Nanobody substitutions against a Microcoleus lysozyme inhibitor domain

The most distinctive residue at this site is an asparagine in a target loop, which the starting nanobody surrounds with side chains from both its CDRs and its framework. The target is a C-type lysozyme inhibitor domain-containing protein from an unclassified Microcoleus. None of these binders was made or assayed, so structures and binding effects alike are predictions.

Target sequence: MKKKYIFLGVTLSFVSIAGSNATAQQLECFGRICVNPESVSFNQSRFPGAPSYEVREFYGTTEYNNGPVVSEMEVDCEERQFRTVRVKNGRRWRTSDPRWTLVGENDTESDLGNLVNYICEMPLDE

Starting nanobody, numbered sequentially rather than by an antibody scheme: QVQLVESGGGLVQAGASLRLSCAASGSISDNFYNDFGWYRQAPGKQRELVAAISVGDGNTNYADSVKGRFTISRDRAKNMVYLQMNSLKPEDTAVYYCNFVGFINLNLYDSWGQGTQVTVSS

Folding the sequences together gives this model.
Amino acid sequence: MKKKYIFLGVTLSFVSIAGSNATAQQLECFGRICVNPESVSFNQSRFPGAPSYEVREFYGTTEYNNGPVVSEMEVDCEERQFRTVRVKNGRRWRTSDPRWTLVGENDTESDLGNLVNYICEMPLDE
Amino acid sequence: QVQLVESGGGLVQAGASLRLSCAASGSISDNFYNDFGWYRQAPGKQRELVAAISVGDGNTNYADSVKGRFTISRDRAKNMVYLQMNSLKPEDTAVYYCNFVGFINLNLYDSWGQGTQVTVSS
Repeated sequence: MKKKYIFLGVTLSFVSIAGSNATAQQLECFGRICVNPESVSFNQSRFPGAPSYEVREFYGTTEYNNGPVVSEMEVDCEERQFRTVRVKNGRRWRTSDPRWTLVGENDTESDLGNLVNYICEMPLDE
Repeated sequence: QVQLVESGGGLVQAGASLRLSCAASGSISDNFYNDFGWYRQAPGKQRELVAAISVGDGNTNYADSVKGRFTISRDRAKNMVYLQMNSLKPEDTAVYYCNFVGFINLNLYDSWGQGTQVTVSS
């Protein structure tokens, strides 16, 4: 492992799934919820109760006392609401009950308010 | 809403034992994504995790400084969490806090008790 690899003119089928390298990534934490900022994308949600427009989807962890739990989460920046849609139990993903938590328009005081602000202020697609 | 009340602190001699209790009230689902922790904070130090127990599967974790001396346990029927502290040292002197992390009505809660003082004299 002596040199940088040159990728010019080579198309590789390696797909780095968002959140797959979470243990090596710098997470941004808002209380117990930590976000992998490289995992944030803008997608039509596939989970129940989704709006007709795209939301921000991302991976991160919920920081329990007994250790982190990998989570898939969504933020709806139009209605300013947050939810967890899946959590990882060992090797298996488990769908959470995906009800939304509303966040105040200018909430800069709570951990969840700061999370939503961070996600919604993140530049995506220039 | 989960409310937590600690008890069982006090002044003891080095080598003694104490058992701390944490009474939890409120609705708690038994699943892997709820847990309890005992933390401690000595004067001039940061609060540190001492022991943790998962509600769903009962898995435990301990700080290296207390392994083999402290045991966390839960009485599910009484909604109590305990910290059995054996072979106490002066370095264990701190305020001990019970903590719950978990979901209530799909909202994540991070609830703390008021703390109980443990003082270990040499």

That asparagine is target Asn65. Every substitution is in the binder, and each mutant is built on and compared with the best design so far, the incumbent.

Gly37Ser/Asn99Phe changes a CDR1 glycine that grazes target Asn65 and a CDR3 asparagine that hydrogen-bonds to target Arg32 and Asn65. The mutant is predicted to associate far less readily than the incumbent, and no reliable pose emerges. Phenylalanine cannot make those side-chain bonds and serine may crowd the site, so either could be responsible.

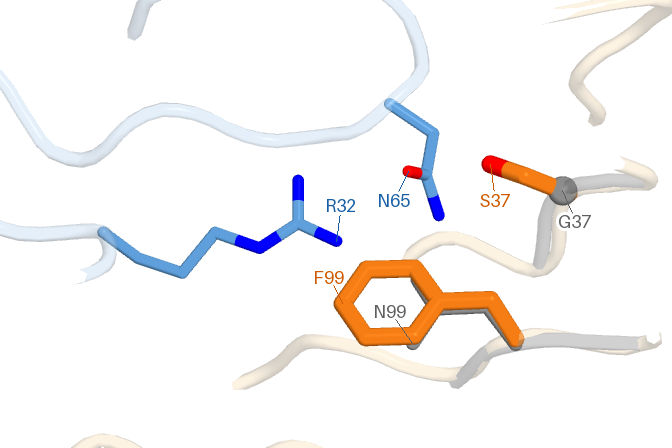
Gly37Ser/Asn99Phe overlaid on the earlier pose, with old side chains gray, new ones orange, and target Arg32 and Asn65 blue. These views use one predicted model apiece and draw its polar contacts as dashes; only those that persist from model to model count as bonds in the text.

Phe32Tyr/Phe36Leu alters two CDR1 rings: Phe32 rests on target Asn89, and Phe36 brushes target Asn65. The pair greatly destabilizes the modelled complex, leaving no trustworthy pose. Leucine may support the loop less well than a ring, but the added tyrosine hydroxyl cannot be ruled out.

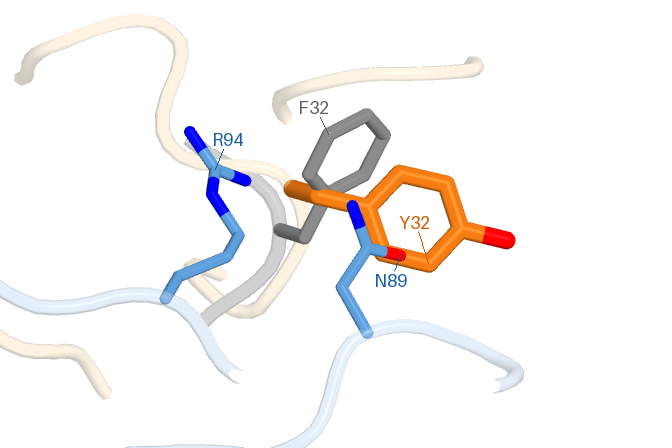
Phe32Tyr beside target Asn89 and Arg94.

Ser54Lys replaces a CDR2 serine that hydrogen-bonds to target Asn66. The predicted call is enhanced binding, and this becomes the incumbent. Lysine only skims target Asn66, while the backbone of binder Leu106 gains a hydrogen bond to target Thr101. Binder Phe32 leaves target Asn89, and binder Tyr33 loses its backbone bond to target Tyr64 and its packing against target Arg94. These contacts do not readily explain the gain.

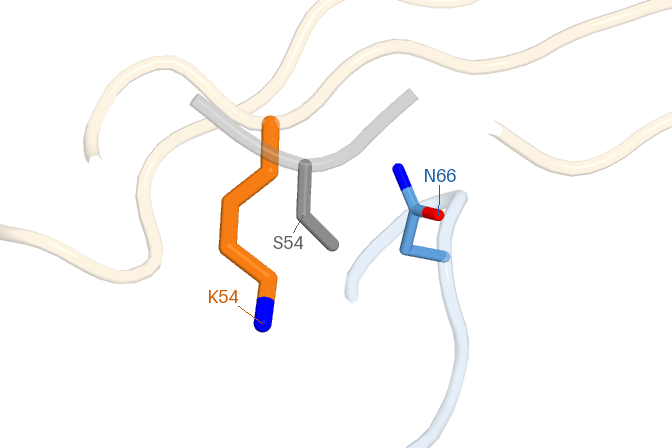
Ser54Lys beside target Asn66.

Gly37Asn puts an amide side chain on the CDR1 glycine at the edge of target Asn65. The computed interaction loses much of its strength, and the binder cannot be placed with confidence. Since this substitution comes alone, it suggests that the position has little spare room or needs glycine's backbone freedom.

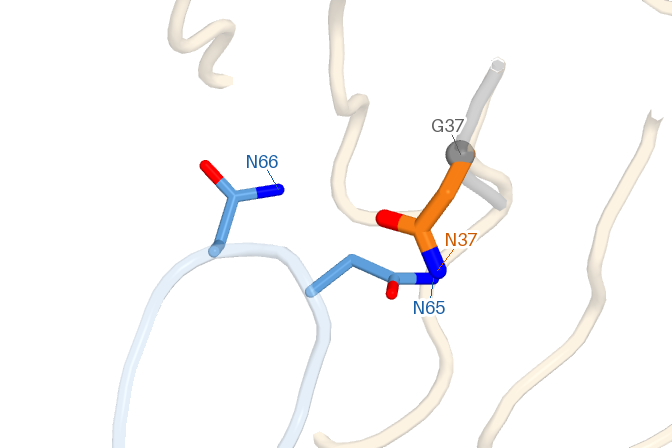
Gly37Asn overlaid on the earlier pose, with target Asn65 and Asn66.

Asn59Asp/Leu106Arg changes a CDR2 asparagine in light contact with target Asn66, and a CDR3 leucine that lies against target Arg99 and bonds through its backbone to target Thr101. This mutant is expected to associate more readily, so both substitutions are kept. Asp59 stays peripheral. Arg106 retains leucine's contacts, despite the nearby like charge, and adds a hydrogen bond to the backbone of target Trp100. Binder Asn105 and Asn107 gain bonds to target Arg99 and Thr101, respectively. The richer polar network is a plausible cause, though neither substitution is isolated.

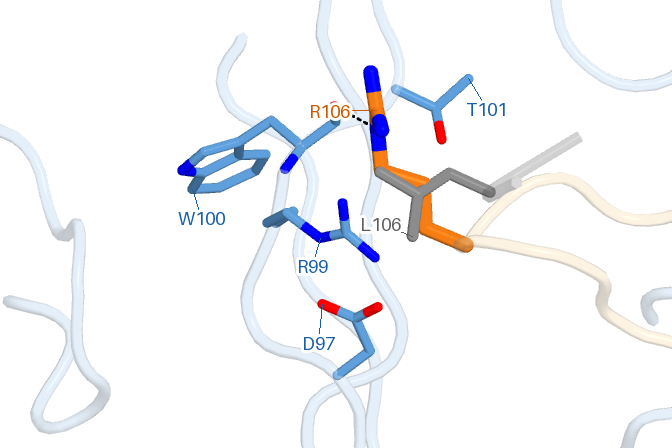
Leu106Arg among target Asp97, Arg99, Trp100 and Thr101.

Phe36Asn trades the CDR1 ring bordering target Asn65 for a small polar group. In the prediction, it severely destabilizes the complex. The binder adopts a different pose, in which Asn36 has no lasting target contact. Because the phenylalanine hardly meets the target, its likely job is to hold the binder's own surface in shape.

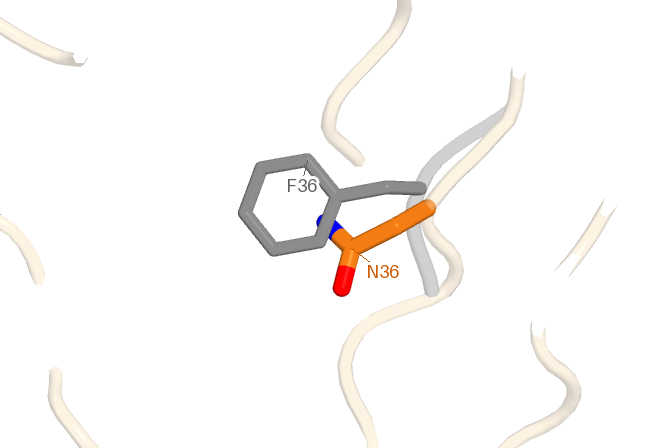
Phe36Asn with the earlier binder overlaid on the new pose and no target residue near enough to draw.

Tyr33Leu/Asp57Asn changes a CDR1 tyrosine that sits on target Tyr64, Val69 and Val87 and hydrogen-bonds to target Asn89, plus a CDR2 aspartate with no regular target partner. Predicted binding is about the same, and the incumbent stays. Leu33 covers the same hydrophobic patch without the hydrogen bond, while binder Phe32 picks up target Asn89 and binder Leu108 picks up target Thr62. The patch apparently does not require an aromatic partner.

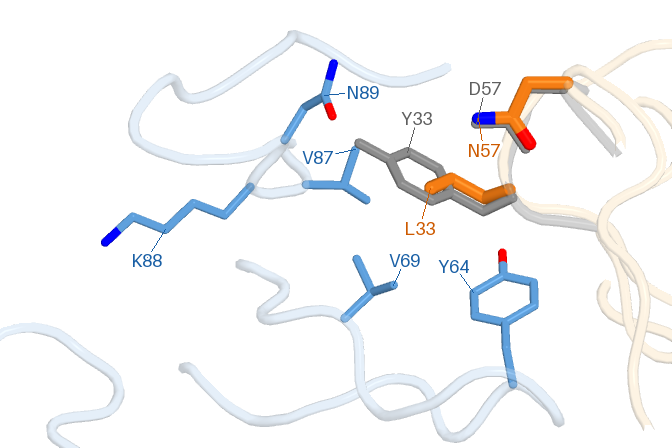
Tyr33Leu/Asp57Asn with target Tyr64, Val69, Val87 and Asn89.

Tyr33Phe/Arg106Phe removes the hydroxyl from that same tyrosine and replaces the arginine touching target Arg99, Trp100 and Thr101. Together they destabilize the computed complex and are dropped. Phe33 still covers the patch, but no longer hydrogen-bonds to target Asn89. Phe106 lies against target Asp97 and Arg99 and keeps the backbone bond to Thr101, but the bond to Trp100 disappears, as do those from binder Asn105 and Asn107. The thinner CDR3 network is the likelier cause, although position 33 may contribute.

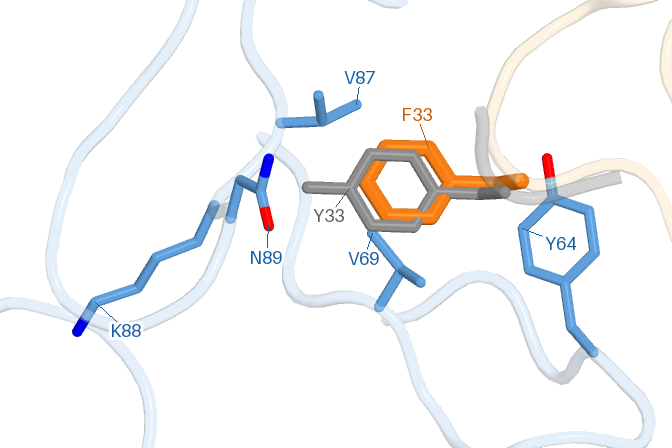
Tyr33Phe with target Tyr64, Val69, Val87 and Asn89.

Tyr33Pro puts a compact, rigid residue in place of the tyrosine spanning target Tyr64, Val69, Val87 and Asn89. The modelled interaction roughly keeps its strength, and the incumbent is retained. In a shifted pose, proline packs against those same residues, with a backbone hydrogen bond to target Tyr64. Binder Asn31 gains backbone bonds to target Asn89 and Arg94, but binder Ala52 loses target Asn66 and binder Asn105 loses target Arg99. Gains and losses seem to cancel.

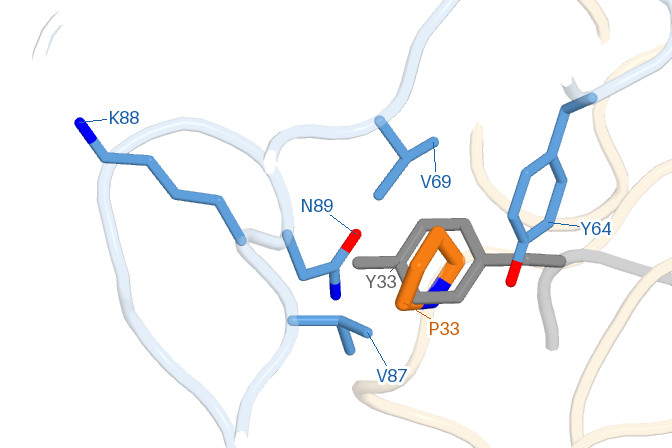
Tyr33Pro with target Tyr64, Val69, Val87 and Asn89.

Tyr33Arg/Gly37Ser changes both the tyrosine on the hydrophobic patch and the glycine next to target Asn65. The mutant is predicted to associate far less readily, with no dependable pose. A charge may suit the patch poorly, but the other mutants lacking Gly37 fare badly too, so arginine cannot be singled out.

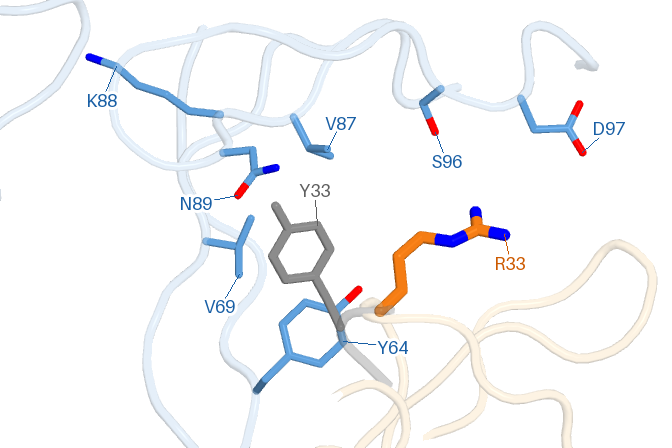
Tyr33Arg overlaid on the earlier pose, with target Tyr64, Val69, Val87 and their neighbours.

Asn107Arg lengthens and charges the CDR3 residue that hydrogen-bonds to target Thr101. It strongly destabilizes the predicted complex. The binder takes up a different pose, where Arg107 merely grazes target Arg46. In this background, the longer side chain may be hard to fit into the original arrangement.

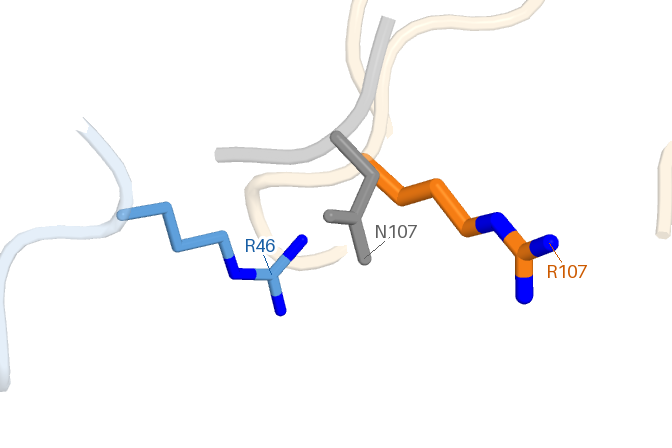
Asn107Arg near target Arg46, with the earlier binder overlaid on the new pose.

Asn61Arg/Asn99Gln alters a CDR2 residue on the fringe of target Asn66 and the CDR3 asparagine bridging target Arg32 and Asn65. The computed call is greatly reduced binding, without a credible pose. Glutamine keeps the amide but carries it farther out, which could spoil the bridge. The bulky Arg61 could equally be at fault.

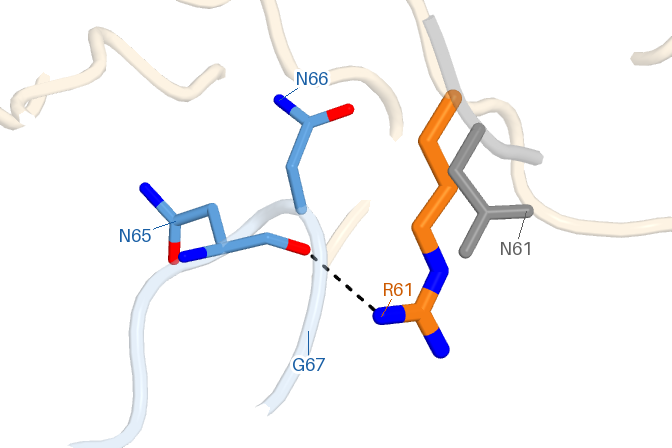
Asn61Arg beside target Asn65, Asn66 and Gly67.

Tyr33Pro/Asn107Arg combines two earlier substitutions, replacing the tyrosine on the hydrophobic patch and the asparagine bonded to target Thr101. The predicted interaction gains strength, and the pair enters the incumbent. The pose shifts, and Pro33 again covers the patch with a backbone bond to target Tyr64. Binder Asn31 bonds through its backbone to target Asn89, and binder Phe32 settles against target Val87 and Arg94. Arg107 keeps the bond to target Thr101 and lies along target Arg99 despite the like charge, while binder Asn105 and Arg106 let go of that arginine.

On the same incumbent, proline alone is about neutral and arginine alone is far worse, so the effects do not simply add. Proline may reposition the binder enough for Arg107 to fit.

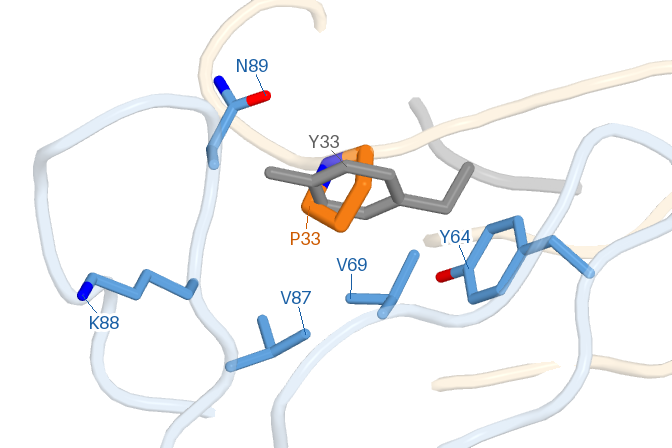
Tyr33Pro in the double mutant, with target Tyr64, Val69, Val87 and Asn89.

Phe36Arg places a charged side chain where the CDR1 ring just reaches target Asn65. The mutant is expected to associate far less readily, and no convincing pose is found. This fits a structural role for phenylalanine that bulk alone cannot fill.

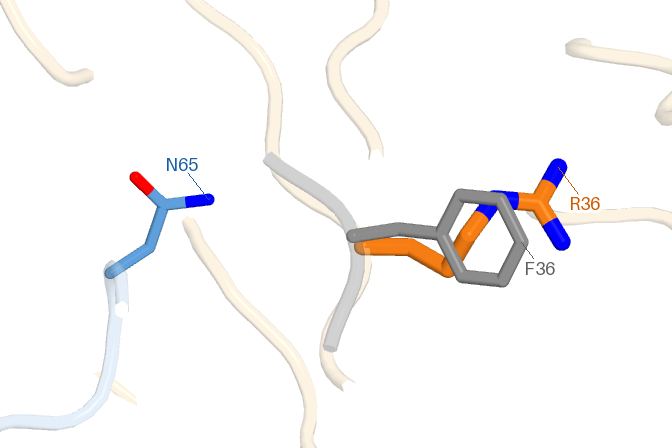
Phe36Arg beside target Asn65.

Phe36Lys swaps the same ring near target Asn65 for a flexible chain ending in an amine. It greatly destabilizes the modelled complex and leaves the pose unresolved. Lysine's methylenes are presumably a poor stand-in for a flat hydrophobic ring.

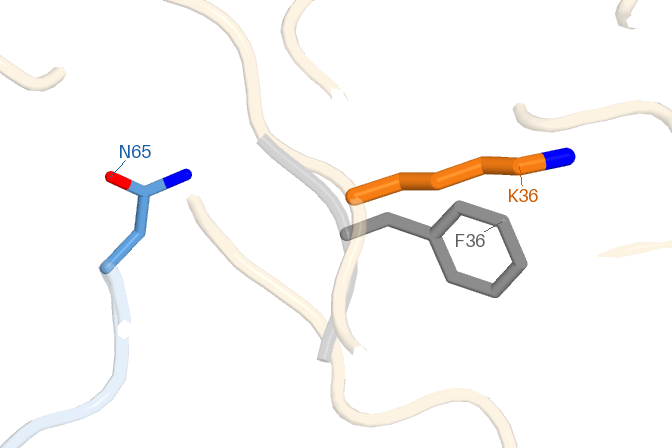
Phe36Lys beside target Asn65.

Leu108Thr shortens a CDR3 leucine that lightly touches target Thr62, Tyr64 and Thr84. The prediction is sharply reduced binding, with no reliable pose. Such faint contacts hardly explain so large a loss. Leucine may shield the edge of the interface or support CDR3 in a way that the polar, beta-branched threonine cannot.

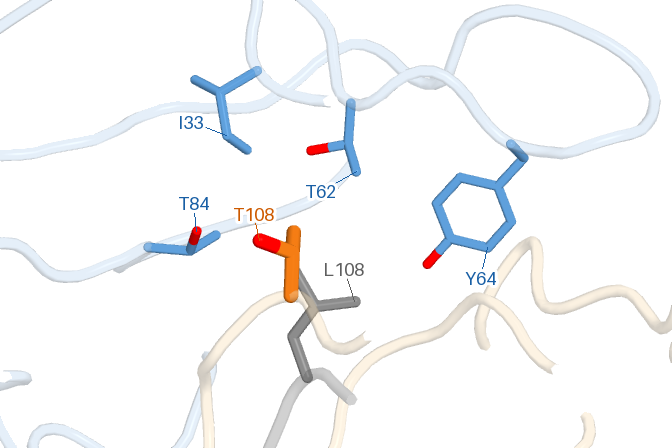
Leu108Thr overlaid on the earlier pose, with target Ile33, Thr62, Tyr64 and Thr84.

The best design overall is Tyr33Pro/Ser54Lys/Asn59Asp/Leu106Arg/Asn107Arg. It is predicted to bind far better than the starting nanobody, and its interface is modelled with confidence.

Final sequence: QVQLVESGGGLVQAGASLRLSCAASGSISDNFPNDFGWYRQAPGKQRELVAAIKVGDGDTNYADSVKGRFTISRDRAKNMVYLQMNSLKPEDTAVYYCNFVGFINRRLYDSWGQGTQVTVSS

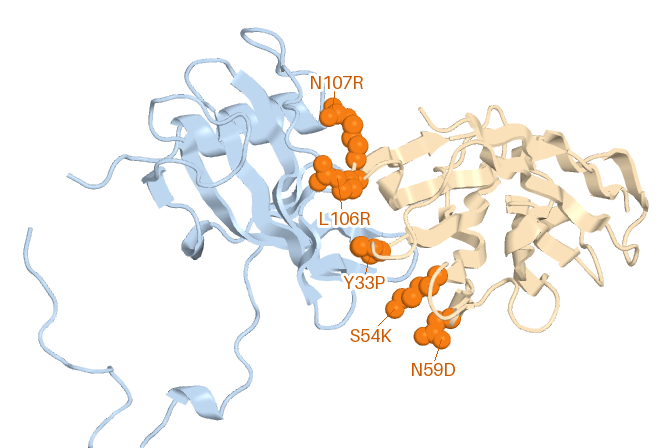
The whole final complex, with the target pale blue, the binder pale orange and the substituted side chains as orange spheres.

The predictions favor a binder that encloses target Asn65 in hydrogen bonds, here from Asp35, Tyr39 and Asn99, and that meets target Arg32 with an acid, here Asp110. These bonds appear in both the starting and final designs, though of these residues only Asn99 is varied, and never alone. The target patch of Tyr64, Val69 and Val87 suits a hydrophobic surface at binder position 33, and lysine is preferred to serine at binder position 54, beside target Asn66.

Along the target stretch from Thr95 to Thr101, the predictions favor long hydrogen-bonding side chains. In the final design, binder Arg106 bonds to the backbone of target Thr95, Ser96 and Asp97, and binder Arg107 reaches target Thr101. On the binder side, they argue against using Arg107 without Pro33, enlarging Gly37, replacing Phe36 or Asn99, or trading Leu108 for threonine. Phe36, Gly37 and Leu108 scarcely touch the target, so light contact is no assurance that a position is free to change.